Our target is a relaxase/mobilization nuclease domain-containing protein from Eubacteriales: MAVNKTINKRTNTHGAMRNCIEYVLRQDKTSELLTYVTGPYCHNEINYDLVYRTFLEEKKMWNKDTGRMYAHNIISWHKDEQITPEQAFEFGKEFAENWFSGFQTLVAVHKDKDHIHCHLVTNSVSYEDGRK

We start from this nanobody, numbered sequentially rather than by an antibody scheme: EVQLVESGGGLVQAGGSLRLSCAASGFTSSDAFYTWYRQAPGKEREWVAAISSRGRTMYADSVKGRFTISRDNSKNTVYLQMNSLKPEDTAVYYCNVFIPAEGGGIEDYWGQGTQVTVSS

The site centers on a target helix that offers aromatic F91, F95 and W99 alongside polar E90, E94 and N98. The nanobody's CDR loops cover that helix, while its framework reaches the target's N-terminus and the loop around E81. Nothing here is measured: the structures are predictions, and every effect on binding is computed from their interfaces. We compare each mutant with the best so far, the working design.

## Mutant 1: R56S/P100W

In CDR2, R56 forms a salt bridge with target E94, and in CDR3, P100 rests on target W99. Swapping both is predicted to destabilize the complex severely. No reliable pose emerges, so we cannot read new contacts or blame either swap alone.

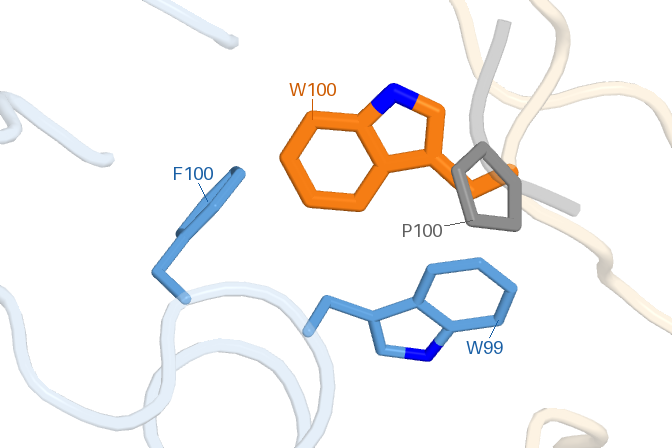
P100W near target W99 and F100, with the old side chain gray, the new one orange and target residues blue. Here and below, any dashes link polar atoms that lie close in one sampled model; the text counts only contacts that most of the models share.

## Mutant 2: M58F

CDR2's M58 lies across target E90, F91 and E94. With phenylalanine, computed binding goes up, and this becomes the working design. The ring concentrates on F91, suggesting a favorable aromatic pairing. Elsewhere, binder D31 shifts its backbone hydrogen bond from target N98 to W99, and binder G104 gains one to target N73.

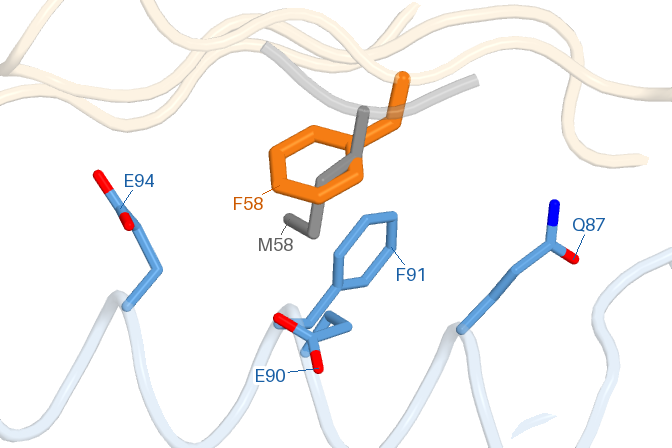
M58F beside target Q87, E90, F91 and E94.

## Mutant 3: R56K/F58W

Binder R56 now bridges to target E90 and E94, while F58 meets target F91. The prediction comes out about level, so we keep the working design. Lysine only grazes the glutamates, and tryptophan covers F91 and E94. A loss may offset a gain, or both may be small.

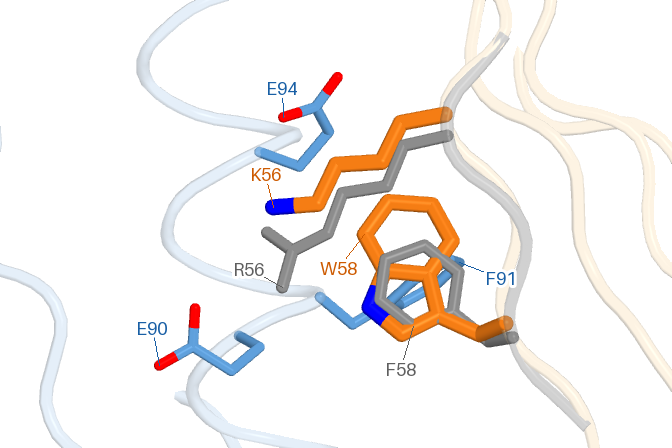
R56K/F58W with target E90, F91 and E94.

## Mutant 4: Y59S/G104L

CDR2's Y59 brushes target Q87, and CDR3's G104 has just its backbone bond to target N73. This mutant is predicted to bind far more tightly, and both swaps carry forward. S59 stays marginal, but L104 keeps the bond and nestles among target A71, F100, F103 and T122. Covering that largely nonpolar patch is the likely gain, although neither swap is tested alone.

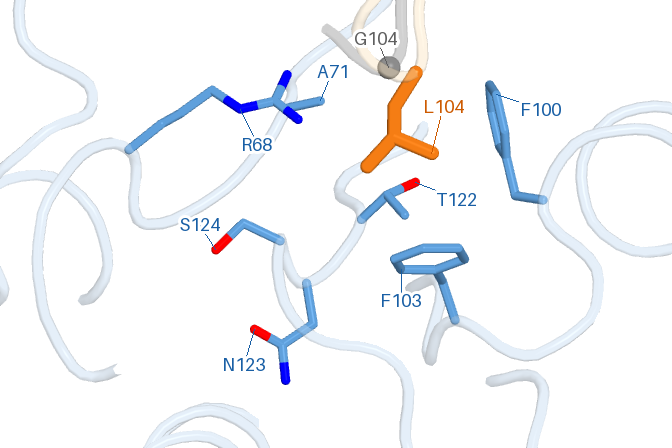
G104L among target R68, A71, F100, F103 and T122.

## Mutant 5: F58I/G105S

Binder F58 sits on target F91, while G105 skims target T6, N73 and F100. The pair comes out behind in the prediction. S105 adds little. I58 reaches target I83, Q87 and F91, but binder W47 and A50 lose F91, so a branched side chain may disturb the surrounding packing.

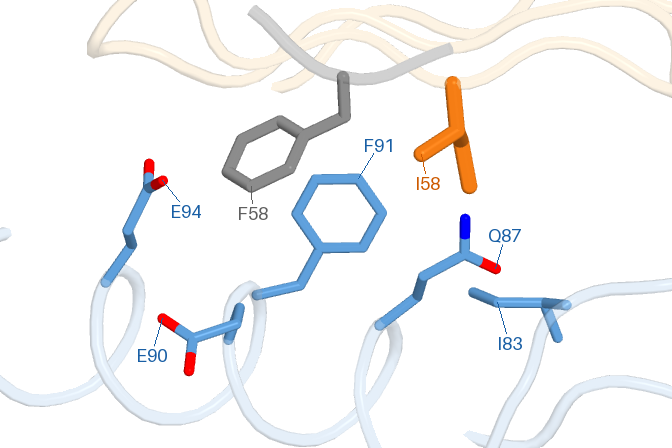
F58I near target I83, Q87 and F91.

## Mutant 6: F58M

Here the ring facing target F91 returns to methionine, with nothing else altered. Computed binding goes down. Methionine touches both E90 and F91, but its flexible chain probably matches F91 less well than a flat ring does. We keep F58.

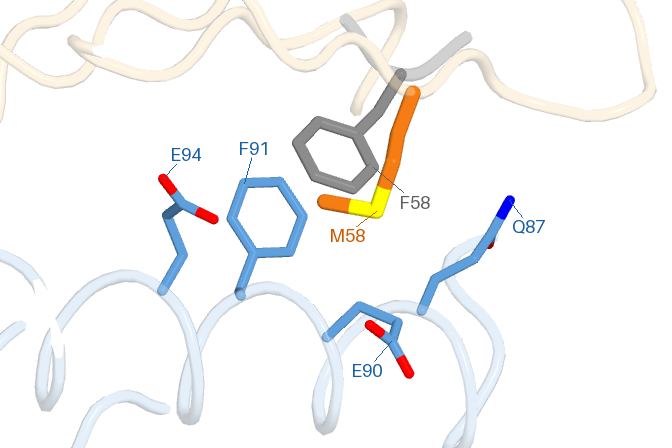
F58M beside target Q87, E90, F91 and E94.

## Mutant 7: R54S/P100L

CDR2's R54 makes a salt bridge to target E94 and a hydrogen bond to N98; binder P100 leans on target W99. These swaps are expected to reduce affinity sharply. S54 manages only a hydrogen bond to E94, while L100 touches target W99 and F100. Losing the charge, the proline's rigidity or both could explain it.

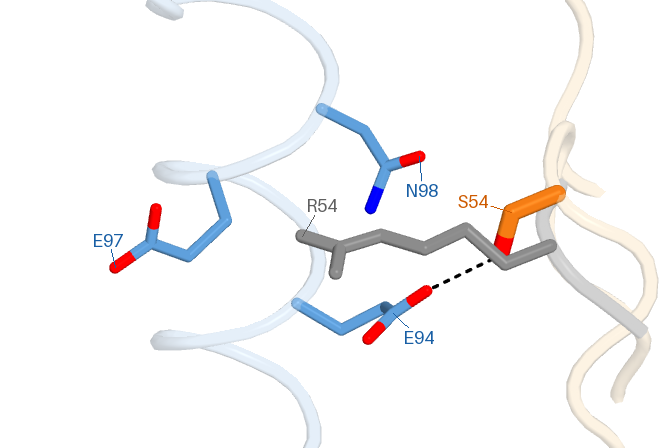
R54S with target E94, E97 and N98.

## Mutant 8: S52Y/R54A

In CDR2, S52 lies against target E94, and R54 holds target E94 and N98. The prediction puts this mutant far behind. Tyrosine reaches target F91 and E94, but alanine makes no lasting contact, and binder F58 loses F91. Crowding by the new ring may compound the loss of arginine.

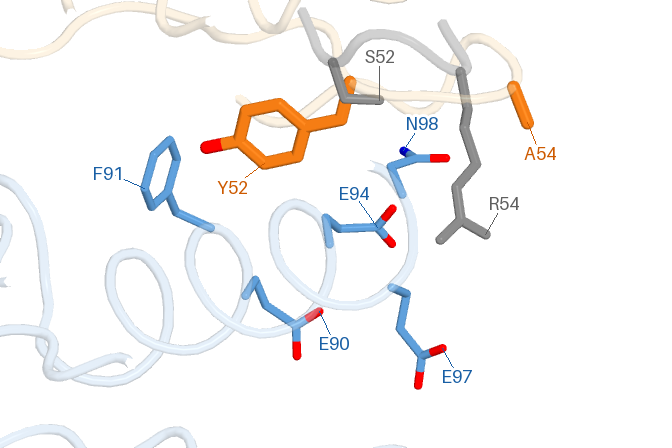
S52Y/R54A near target F91, E94 and N98.

## Mutant 9: F33M/G105T

CDR1's F33 sits among target F91, F95 and W99, while binder G105 lightly meets target T6, N73 and F100. The mutant is predicted to bind more weakly. M33 keeps the same partners and T105 settles on T6, but binder Y37 and F98 let go of target A2. A poorer fit without the ring is plausible, as is strain from replacing glycine.

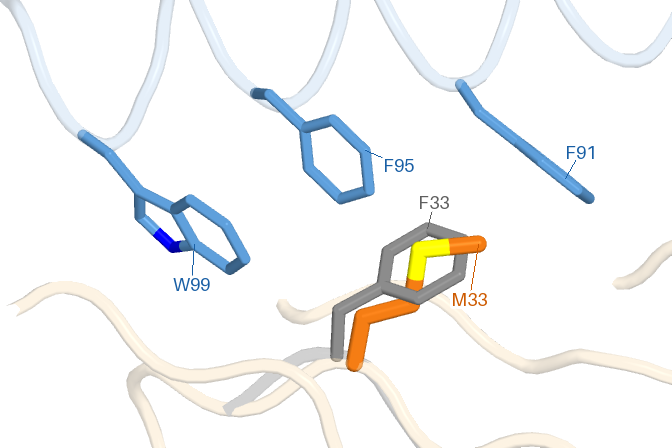
F33M among target F91, F95 and W99.

## Mutant 10: D108H

Late in CDR3, D108 hardly reaches target A2 and N4. Histidine is expected to enhance affinity, and it joins the working design. It lies against both residues, probably because its ring offers more packing surface than a carboxylate. Binder Y37 moves its hydrogen bond from target A2 to E81, and binder I106 picks up target F95.

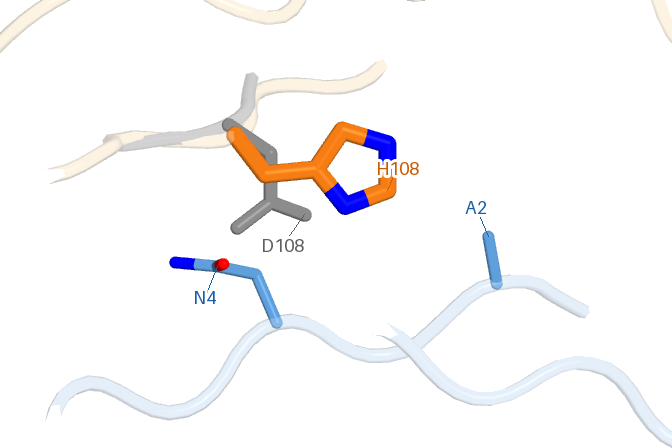
D108H beside target A2 and N4.

## Mutant 11: T57I/F58L

Binder T57 has no steady partner, and F58 now covers target F91 and E94. Computed binding falls with these swaps. I57 remains unengaged, while L58 leaves those helix residues for target I83. Giving up the aromatic pairing is the likelier cause.

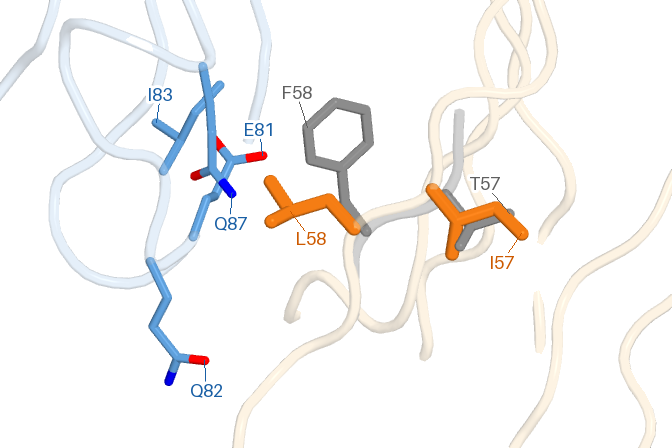
T57I/F58L near target E81, Q82, I83 and Q87, with the old binder laid onto the new pose.

## Mutant 12: F33L

We return to binder F33 and its target partners F91, F95 and W99. Leucine is predicted to destabilize the complex. It retains only F95, which suggests that being hydrophobic is not enough: spanning this cluster seems to take a broader side chain.

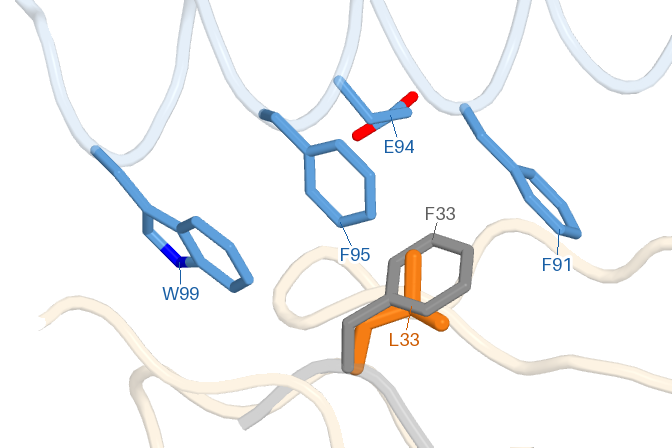
F33L with target F91, E94, F95 and W99.

## Mutant 13: L104M

Binder L104 occupies the patch formed by target A71, F100, F103 and T122. Methionine comes out behind in the prediction. It keeps those partners and the backbone bond to target N73, so its own contacts don't explain the drop. Extra flexibility may cost something, and binder I106 does lose target F95.

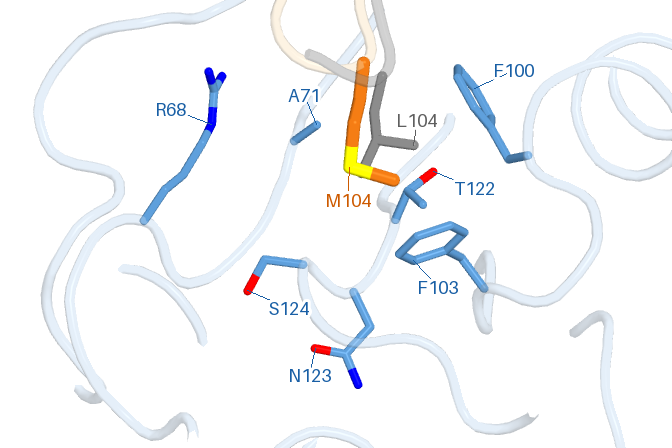
L104M among target A71, F100, F103 and T122.

## Mutant 14: D31L/I99R

CDR1's D31 makes a backbone hydrogen bond to target W99, which CDR3's I99 only brushes. Together, the swaps are expected to reduce affinity. L31 keeps the bond and adds packing against W99, while R99 stays peripheral. The contacts offer no clear explanation.

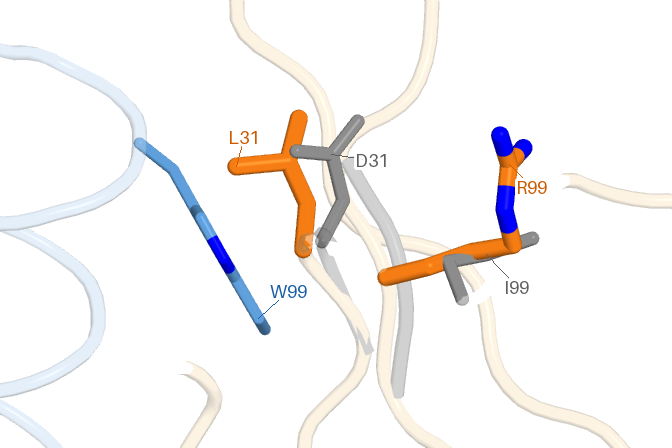
D31L/I99R around target W99.

## Mutant 15: P100W/I106Y

Binder P100 touches target W99. Binder I106 fits among target N4, N73, F95, W99 and F100, with backbone bonds to the two asparagines. Computed binding drops steeply, and there is no trustworthy pose to inspect. Overcrowding is a reasonable guess. Both mutants carrying P100W behave this way, but neither isolates it.

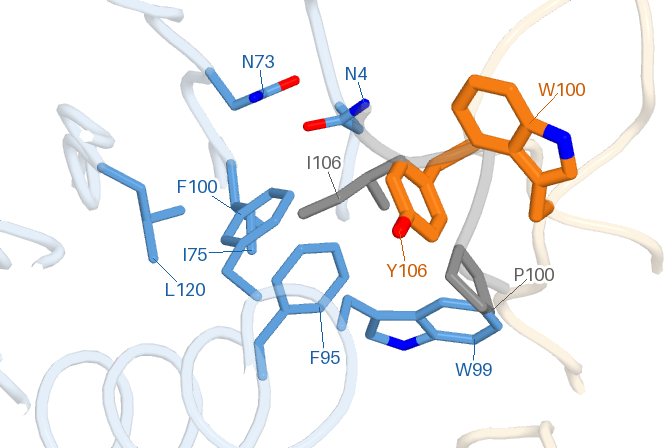
P100W/I106Y near target N4, N73, F95, W99 and F100.

## Mutant 16: F33M/S53Y

Binder F33 spans the target's aromatic cluster, and CDR2's S53 hydrogen-bonds to target N98. This pair is predicted to bind much more weakly. M33 loses target W99, Y53 merely presses against N98, and binder R54 loses its N98 hydrogen bond too. Damage to both aromatic packing and the polar network probably contributes.

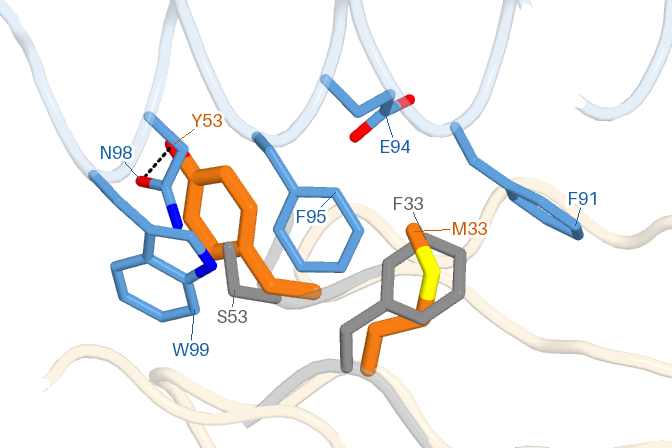
F33M/S53Y with target F91, F95, N98 and W99.

## Mutant 17: F58W

Binder F58, lying on target F91 and E94, now becomes tryptophan on its own. Computed binding is essentially unchanged, so F58 stays. The larger ring also reaches target E90, but phenylalanine apparently already supplies the aromatic surface that matters.

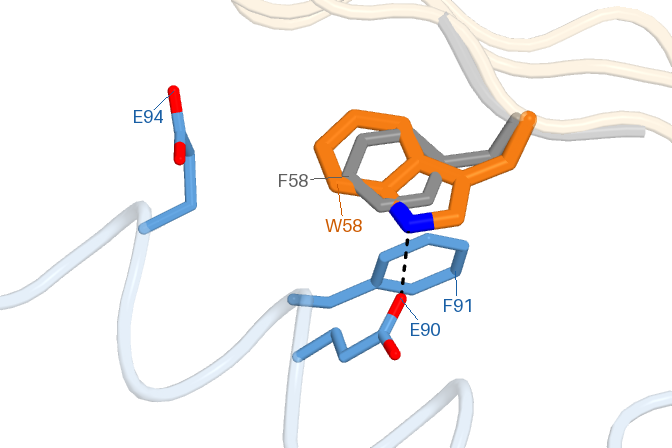
F58W beside target E90, F91 and E94.

## What this target wants

The best design carries M58F/Y59S/G104L/D108H and is predicted to bind far more tightly than the start, with a confidently modelled interface: EVQLVESGGGLVQAGGSLRLSCAASGFTSSDAFYTWYRQAPGKEREWVAAISSRGRTFSADSVKGRFTISRDNSKNTVYLQMNSLKPEDTAVYYCNVFIPAEGLGIEHYWGQGTQVTVSS

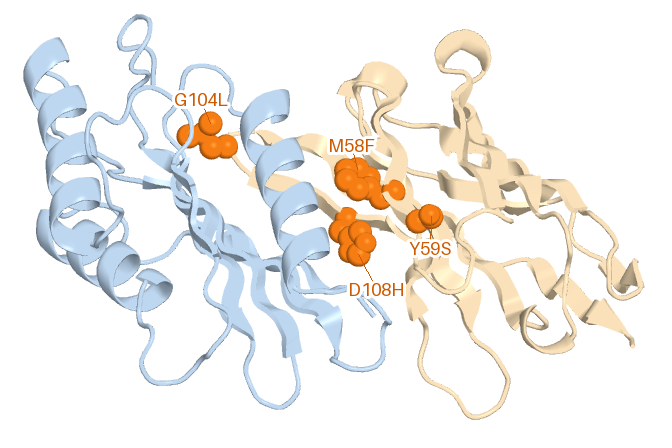
The final complex, with the target pale blue, the binder pale orange and side chains that differ from the start as orange spheres.

Against the target's aromatic helix face, the predictions favor rings: phenylalanine at binder position 33, and phenylalanine or tryptophan at 58. Along the polar edge, they favor keeping binder S52, S53, R54 and R56 for hydrogen bonds and salt bridges with target E90, E94 and N98, though that evidence comes from paired swaps.

In CDR3, they favor leucine at 104 for the patch around target F100 and F103, and histidine at 108 against target A2 and N4, with binder P100 and I106 left in place. Framework residues such as W47 also make up the modelled interface, but are untested.

The predictions argue against trading the binder's rings at 33 or 58 for aliphatic chains, replacing its interface arginines with small residues, or putting bulky aromatics at 52, 53, 100 or 106.